Minibinder design against a Caulobacter segnis thioesterase

Target thioesterase: MTRNRMTSNAAQAVSSIRGQDAPSEEFKAATDSEWLGWYRFLPIAFEDYAGPFYVFFEEGRVVCGFRPRPDHANLYGNVHGGALMAFADYALSMIGRGLEREFRSLTVTFSSEFLSPARIDGLLTARGEITGGGRSLRFVRGTIYCDDQPVMAFSSTIKQLKTIG

Starting minibinder, 76 residues: MTLAEVAESELEPDEMGEAVLQALVEMDDAGELDRLSDEQTIRIVRMADRVLQSGTPAQAREAIRALRRYAERVLQ

Predicted complex (target, then binder):
Amino acid sequence: MTRNRMTSNAAQAVSSIRGQDAPSEEFKAATDSEWLGWYRFLPIAFEDYAGPFYVFFEEGRVVCGFRPRPDHANLYGNVHGGALMAFADYALSMIGRGLEREFRSLTVTFSSEFLSPARIDGLLTARGEITGGGRSLRFVRGTIYCDDQPVMAFSSTIKQLKTIG
Amino acid sequence: MTLAEVAESELEPDEMGEAVLQALVEMDDAGELDRLSDEQTIRIVRMADRVLQSGTPAQAREAIRALRRYAERVLQ
């Protein structure tokens, strides 16, 4: 989405490259033209409120996306740290899941370092990797970028939940 | 390193925390945590994280001892 909606009729998609299909039906293709090729995960009221947040699958990798609204601003007009943490929690879940068809997890630990302000009119993306783990534990780390500038580093241990019974 | 070996080591607190997490990964991978509930496993991970959050070796060793006591109780 261009920042100048009042004077331009051009809306540019966040990604110009078509990604892979999502790993399961729990992901719904985004309907907004800006997010063409991206997905939303199952409807979750908090994520609808705090976001919306998006996910993109590319060559076996996961990228998450977030376009802040003015009401995500902090006192200084940048993206609120709490909004960044909500986005990071979404991102670590998607990165930790990867391409698993069925996956449920809980965030057990979360650590972050705020690196620089995130502009409210910027595009936020999150990238990361699984750095270790076992059968049910995964260590995840990643970075949120505002456009191309790193704004927050995060790390987490997540626990893959057993079948809900 | 096992949890016992980490507890007896001369590692700095942050190194102890990483060693504890690695020990848990090895236990998890070996299936030793499979019979635990999600809640018990999550508690073990949180106790391991307290080792990472410890500011002194004494605090770290106390945190490891608490972790070992709990793990012993719930695993056997």

The site on the target comprised strand residues, including Val108, Thr109, Leu137, Phe139, Thr157 and Lys159, the loop from Gly133 to Ser136, and a second loop stretch at Leu161 and Lys162. The binder's helix 2 lay against the glycine-containing loop, its helix 3 crossed the strands, and the connection between them reached Arg135 and Lys162. All structures and binding effects were computed, not measured.

Each replacement was made in the binder and judged against the baseline, the best design up to that point. Contact partners are target residues unless stated otherwise.

1. S37P replaced Ser37, in the loop before helix 3, which only grazed Lys162. The replacement was predicted to be harmless, and the baseline was kept. The variant could not be placed reliably on the target, so its contacts were unknown. The serine's marginal contact may have left little to lose.

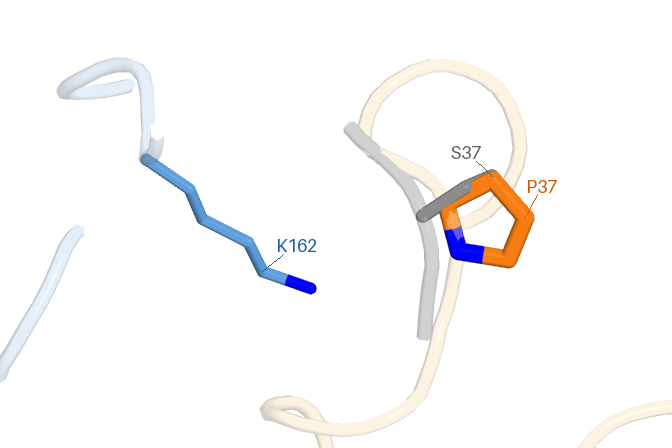
S37P is shown near Lys162, with the old side chain in gray, the new one in orange and the target in blue. In every panel, a dashed line is a polar contact in that particular model; only those that persist from model to model count as bonds in the text.

2. I42V removed one carbon from Ile42 of helix 3, which rested against Val108 and Lys159. This was predicted to be tolerated but brought no gain, so isoleucine stayed. Valine still met Val108 but no longer reached Lys159, suggesting that the latter contact contributed little.

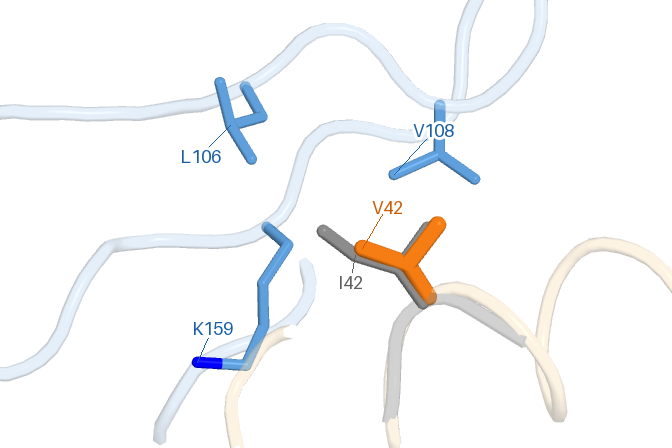
The I42V replacement is shown with target residues Leu106, Val108 and Lys159.

3. D28Y put an aromatic ring in place of Asp28 on helix 2. The aspartate lay against Gly134, Arg135 and Leu137, and hydrogen-bonded to the backbone of Arg135, Ser136 and Leu137 and to the Ser136 side chain. The variant was a poorer predicted binder and was dropped. It gave no dependable model of the complex. A small carboxylate can accept hydrogen bonds from several backbone NH groups in a tight loop, which tyrosine probably could not reproduce.

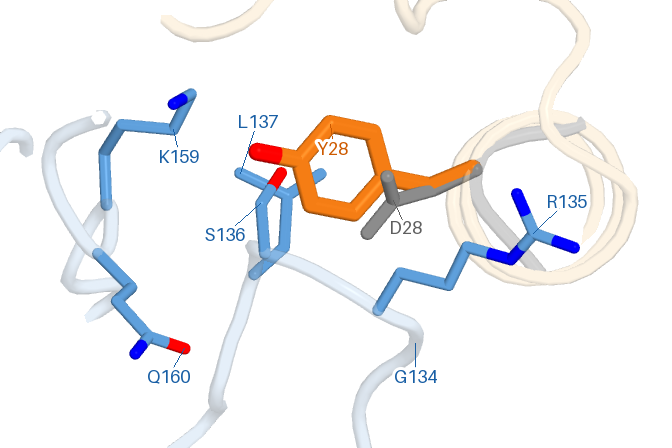
The D28Y variant is laid onto the baseline's pose, beside target residues Gly134 to Leu137, Lys159 and Gln160.

4. D28R exchanged the same loop-bound aspartate for a long, positive side chain. It was predicted to diminish binding and was not kept. Again the binding position was uncertain. Arginine donates hydrogen bonds rather than accepting them, and together with the tyrosine result this suggested that the loop favored a compact acceptor.

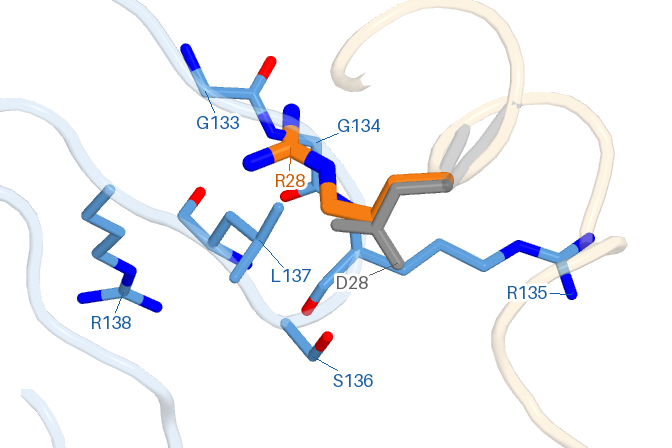
The D28R variant is overlaid on the baseline's pose, with target residues Gly133 to Arg138.

5. R46K swapped one positive residue for another on helix 3, where Arg46 made only glancing contact with Val108. The variant ranked level with the baseline, which stood. Lysine settled against Val108, presumably through its hydrocarbon stem, but the closer contact gave no predicted benefit.

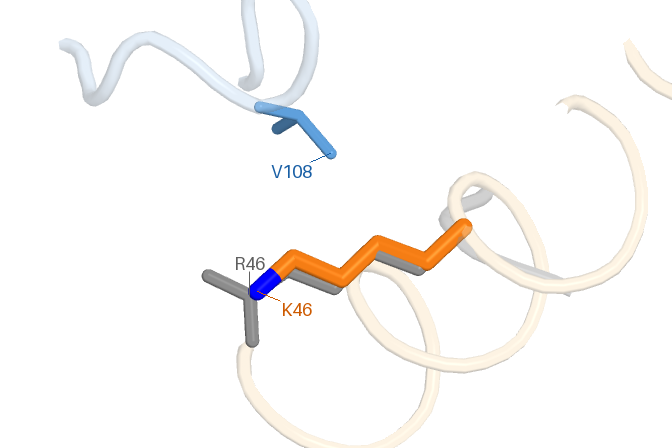
R46K is shown next to the target's Val108.

6. D49Q replaced Asp49, which sat against Thr109 farther along helix 3, with a longer, neutral residue. The change was predicted to be harmless and was not adopted. Glutamine kept the Thr109 contact, while the backbone of the binder's Asp29 lost its hydrogen bond to Arg135. A negative charge at position 49 appeared unnecessary.

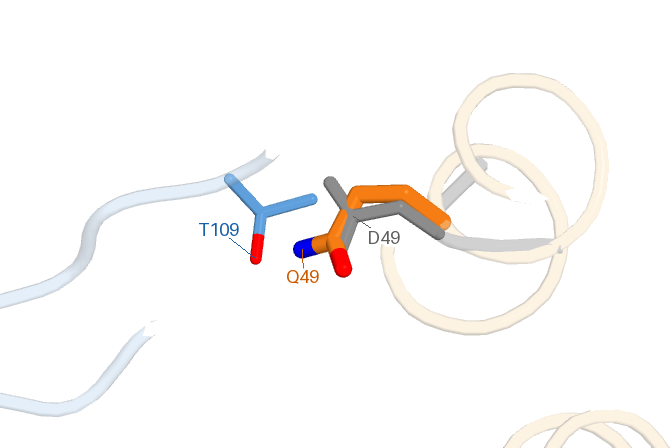
D49Q is shown with the target's Thr109.

7. R46W introduced a large aromatic side chain where Arg46 had brushed Val108. Predicted binding was essentially unchanged, and arginine remained. Tryptophan lay against Val108 and hydrogen-bonded to its backbone. Since neither lysine nor tryptophan helped, position 46 probably lay at a permissive edge of the interface, where added contacts counted for little.

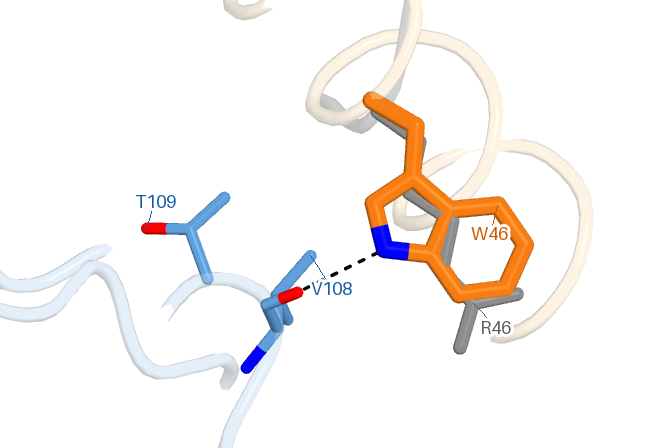
R46W is shown beside target residues Val108 and Thr109.

8. V45Q placed a polar amide at Val45 of helix 3, which nestled among Val108, Leu137 and Thr157. The replacement was predicted to be harmful and was discarded. No trustworthy bound arrangement emerged. Valine suited this largely nonpolar patch, whereas glutamine was probably too long and too polar for it.

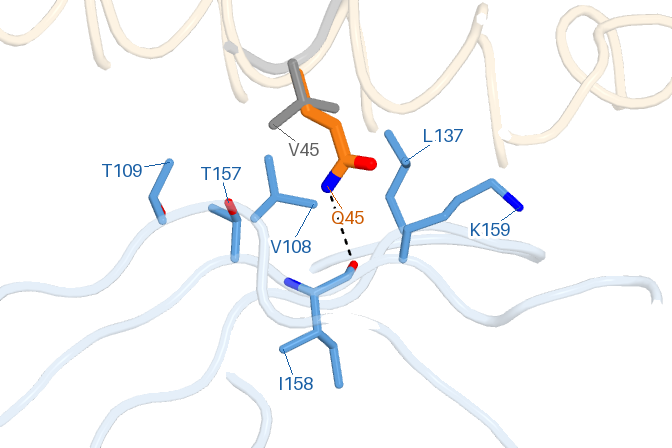
V45Q is shown with target residues Val108, Thr109, Leu137 and Thr157 to Lys159.

9. V45E put a negative charge at the same valine, facing Val108, Leu137 and Thr157. This variant ranked worse, so valine was retained. Its contacts could not be assigned with confidence. Burying a carboxylate means stripping away its water, but the neutral glutamine had also ranked worse, so length or polarity was a likelier explanation than charge alone.

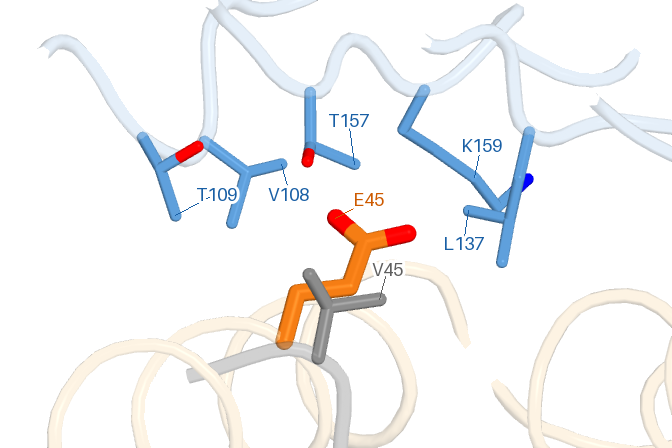
V45E is shown among target residues Val108, Thr109, Leu137, Thr157 and Lys159.

10. D38M replaced Asp38, near the start of helix 3, which formed a salt bridge with Lys159, touched Leu161 and hydrogen-bonded to the Lys162 backbone. Methionine was predicted to be tolerated, without displacing the baseline. It made nonpolar contact with Leu106 and Lys159 instead, and the binder's Leu33 reached Leu137. The backbones of binder residues 34 and 36 lost their hydrogen bonds to Lys162, and Asp29 rearranged its bond to Arg135. The new packing may have roughly offset the lost polar interactions.

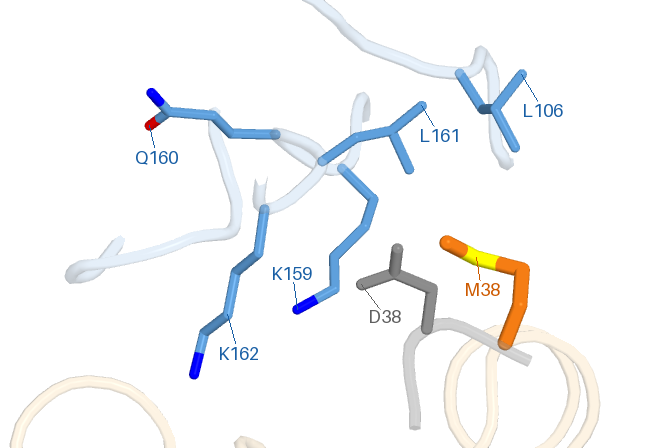
D38M is shown with target residues Leu106 and Lys159 to Lys162.

11. D29Q lengthened and neutralized Asp29 on helix 2, whose backbone hydrogen-bonded to Arg135. The replacement was predicted to boost binding, and the variant became the baseline. Gln29 hydrogen-bonded to the Gly133 backbone instead. The binder's Asp28 gained a bond to the Gly134 backbone but lost its Arg135 packing and its bond to the Ser136 side chain, and Val25 left Gly133. On helix 3, Asp38 gained packing against Lys159, and Thr41 against Leu137. Glutamine's reach and ability to donate hydrogen bonds plausibly suited the exposed glycine backbone, though the wider shifts may also have contributed.

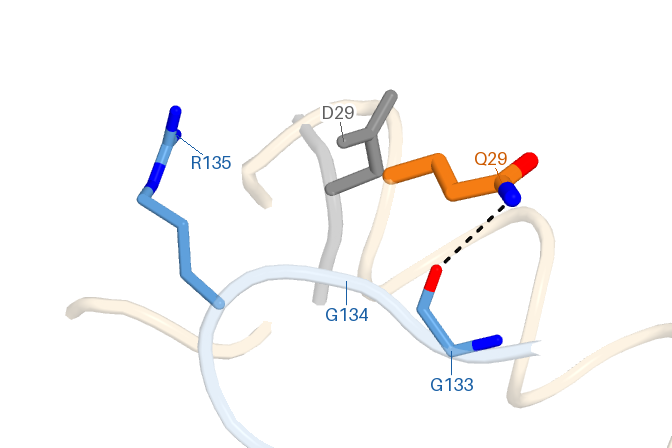
D29Q is shown beside target residues Gly133, Gly134 and Arg135.

12. S37Y put a bulky ring at the loop residue Ser37, which still only skimmed Lys162. It was predicted to be severely damaging and was rejected. The complex could not be modelled with confidence, and the serine's slight contact did not explain so large an effect. Because the compact proline had been tolerated, tyrosine may have crowded the interface or disturbed the binder's loop.

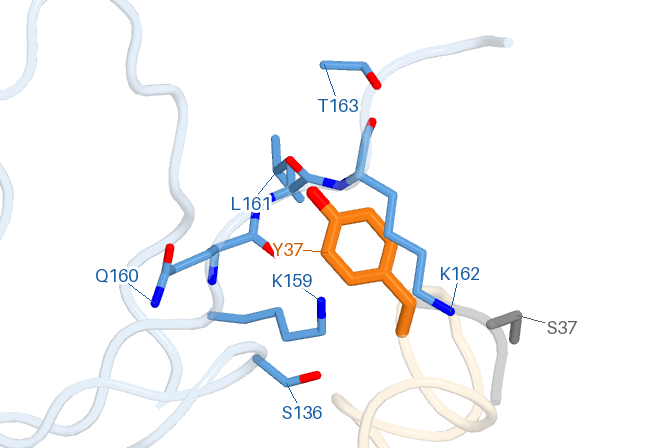
The S37Y variant is laid onto the baseline's pose, near target residues Ser136 and Lys159 to Thr163.

13. D34E, R35P and V45T were made together. In the loop, Asp34 had formed a salt bridge with Arg135 and bonded to Lys162 through its own backbone, while Arg35 had grazed Lys162. Val45 had contacted Val108, Leu137 and Thr157. The combination was a poorer predicted binder and was set aside. Glu34 kept the backbone bond but lost the salt bridge, Pro35 remained marginal, and Thr45 lost Leu137. Helix 2 gained some contacts, while the binder's Asp38 lost its packing against Lys159. The missing salt bridge and the polar group at position 45 were both plausible causes, but no single replacement could be blamed.

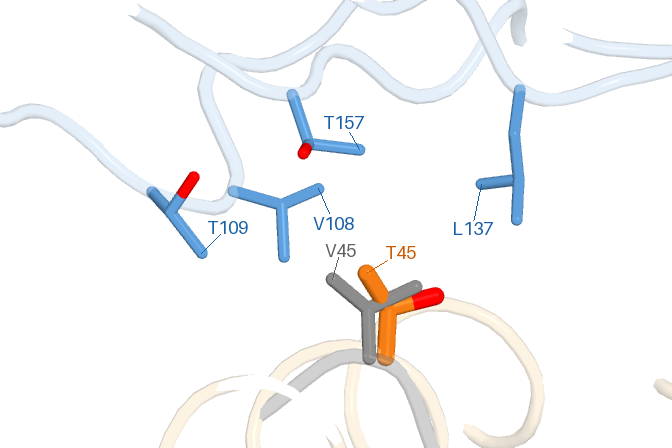
V45T is shown with target residues Val108, Thr109, Leu137 and Thr157.

14. V25S placed a small hydroxyl side chain at Val25 of helix 2, which leaned on Phe139. The variant ranked far better and took over as the baseline. Serine kept the Phe139 contact, added one with Gly132 and hydrogen-bonded to the Gly133 backbone, and the binder's Asp28 also came against Gly133. Glycines leave their backbone accessible, so a small polar residue probably let the helix fit more closely while supplying a bond that valine's side chain could not.

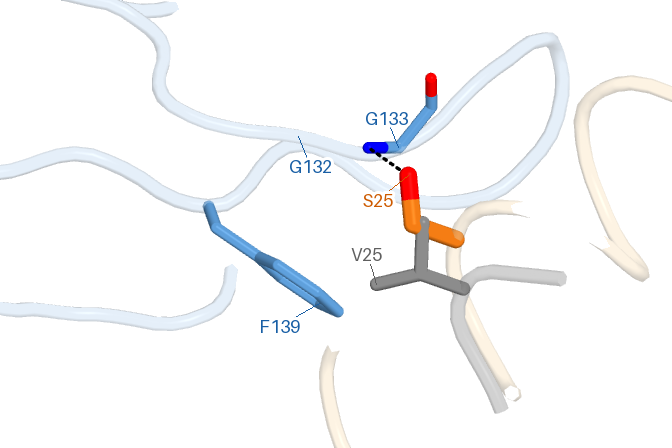
V25S is shown with target residues Gly132, Gly133 and Phe139.

15. Q40T, L52V and R65E were combined, the first two on helix 3 and the third on helix 4. None of the original residues had lasting contact with the target. The set was predicted to be advantageous and was carried forward. The new residues made no consistent contact either, so the interface offered no explanation. An effect on the binder's fold or overall charge was possible, and the three contributions could not be separated.

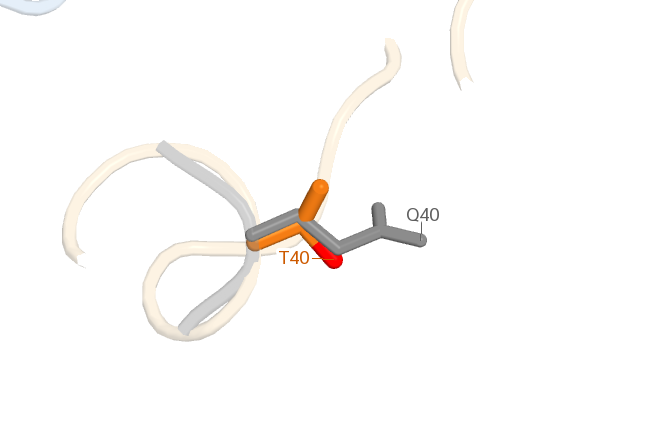
Q40T is shown with no target residue near enough to be drawn.

The best design overall carried V25S, D29Q, Q40T, L52V and R65E. It was a far better predicted binder than the starting design, with a confidently modelled interface.

Final minibinder: MTLAEVAESELEPDEMGEAVLQALSEMDQAGELDRLSDETTIRIVRMADRVVQSGTPAQAREAIEALRRYAERVLQ

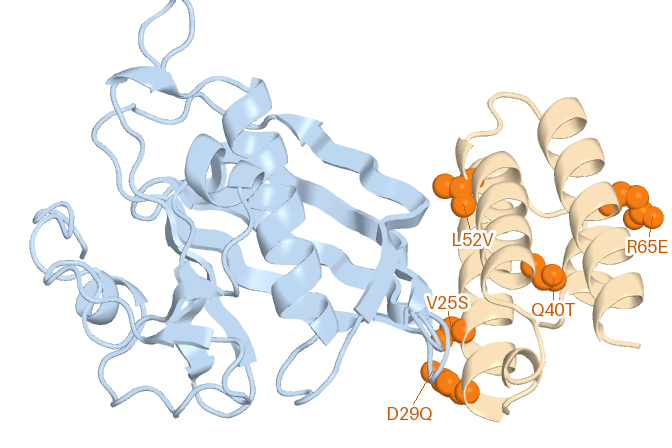
The final complex is shown with the target in pale blue, the binder in pale orange and the side chains that differ from the start as orange spheres.

For this target, the predictions favored polar side chains that bonded to the backbone from Gly133 to Leu137: a compact aspartate at binder position 28, flanked by a small serine at 25 and a glutamine at 29. On the strands they favored nonpolar packing, with Val45 against Val108, Leu137 and Thr157, supported by Ile42, Thr41 and Leu33, and with Leu21 against Phe139. The binder's Asp34 and Asp38 paired with Arg135 and Lys159, although methionine served about equally at 38. Positions 42, 46 and 49 accepted the alternatives tried without gain. The predictions argued against large residues at 28, long polar or charged residues at 45, and a bulky aromatic at 37.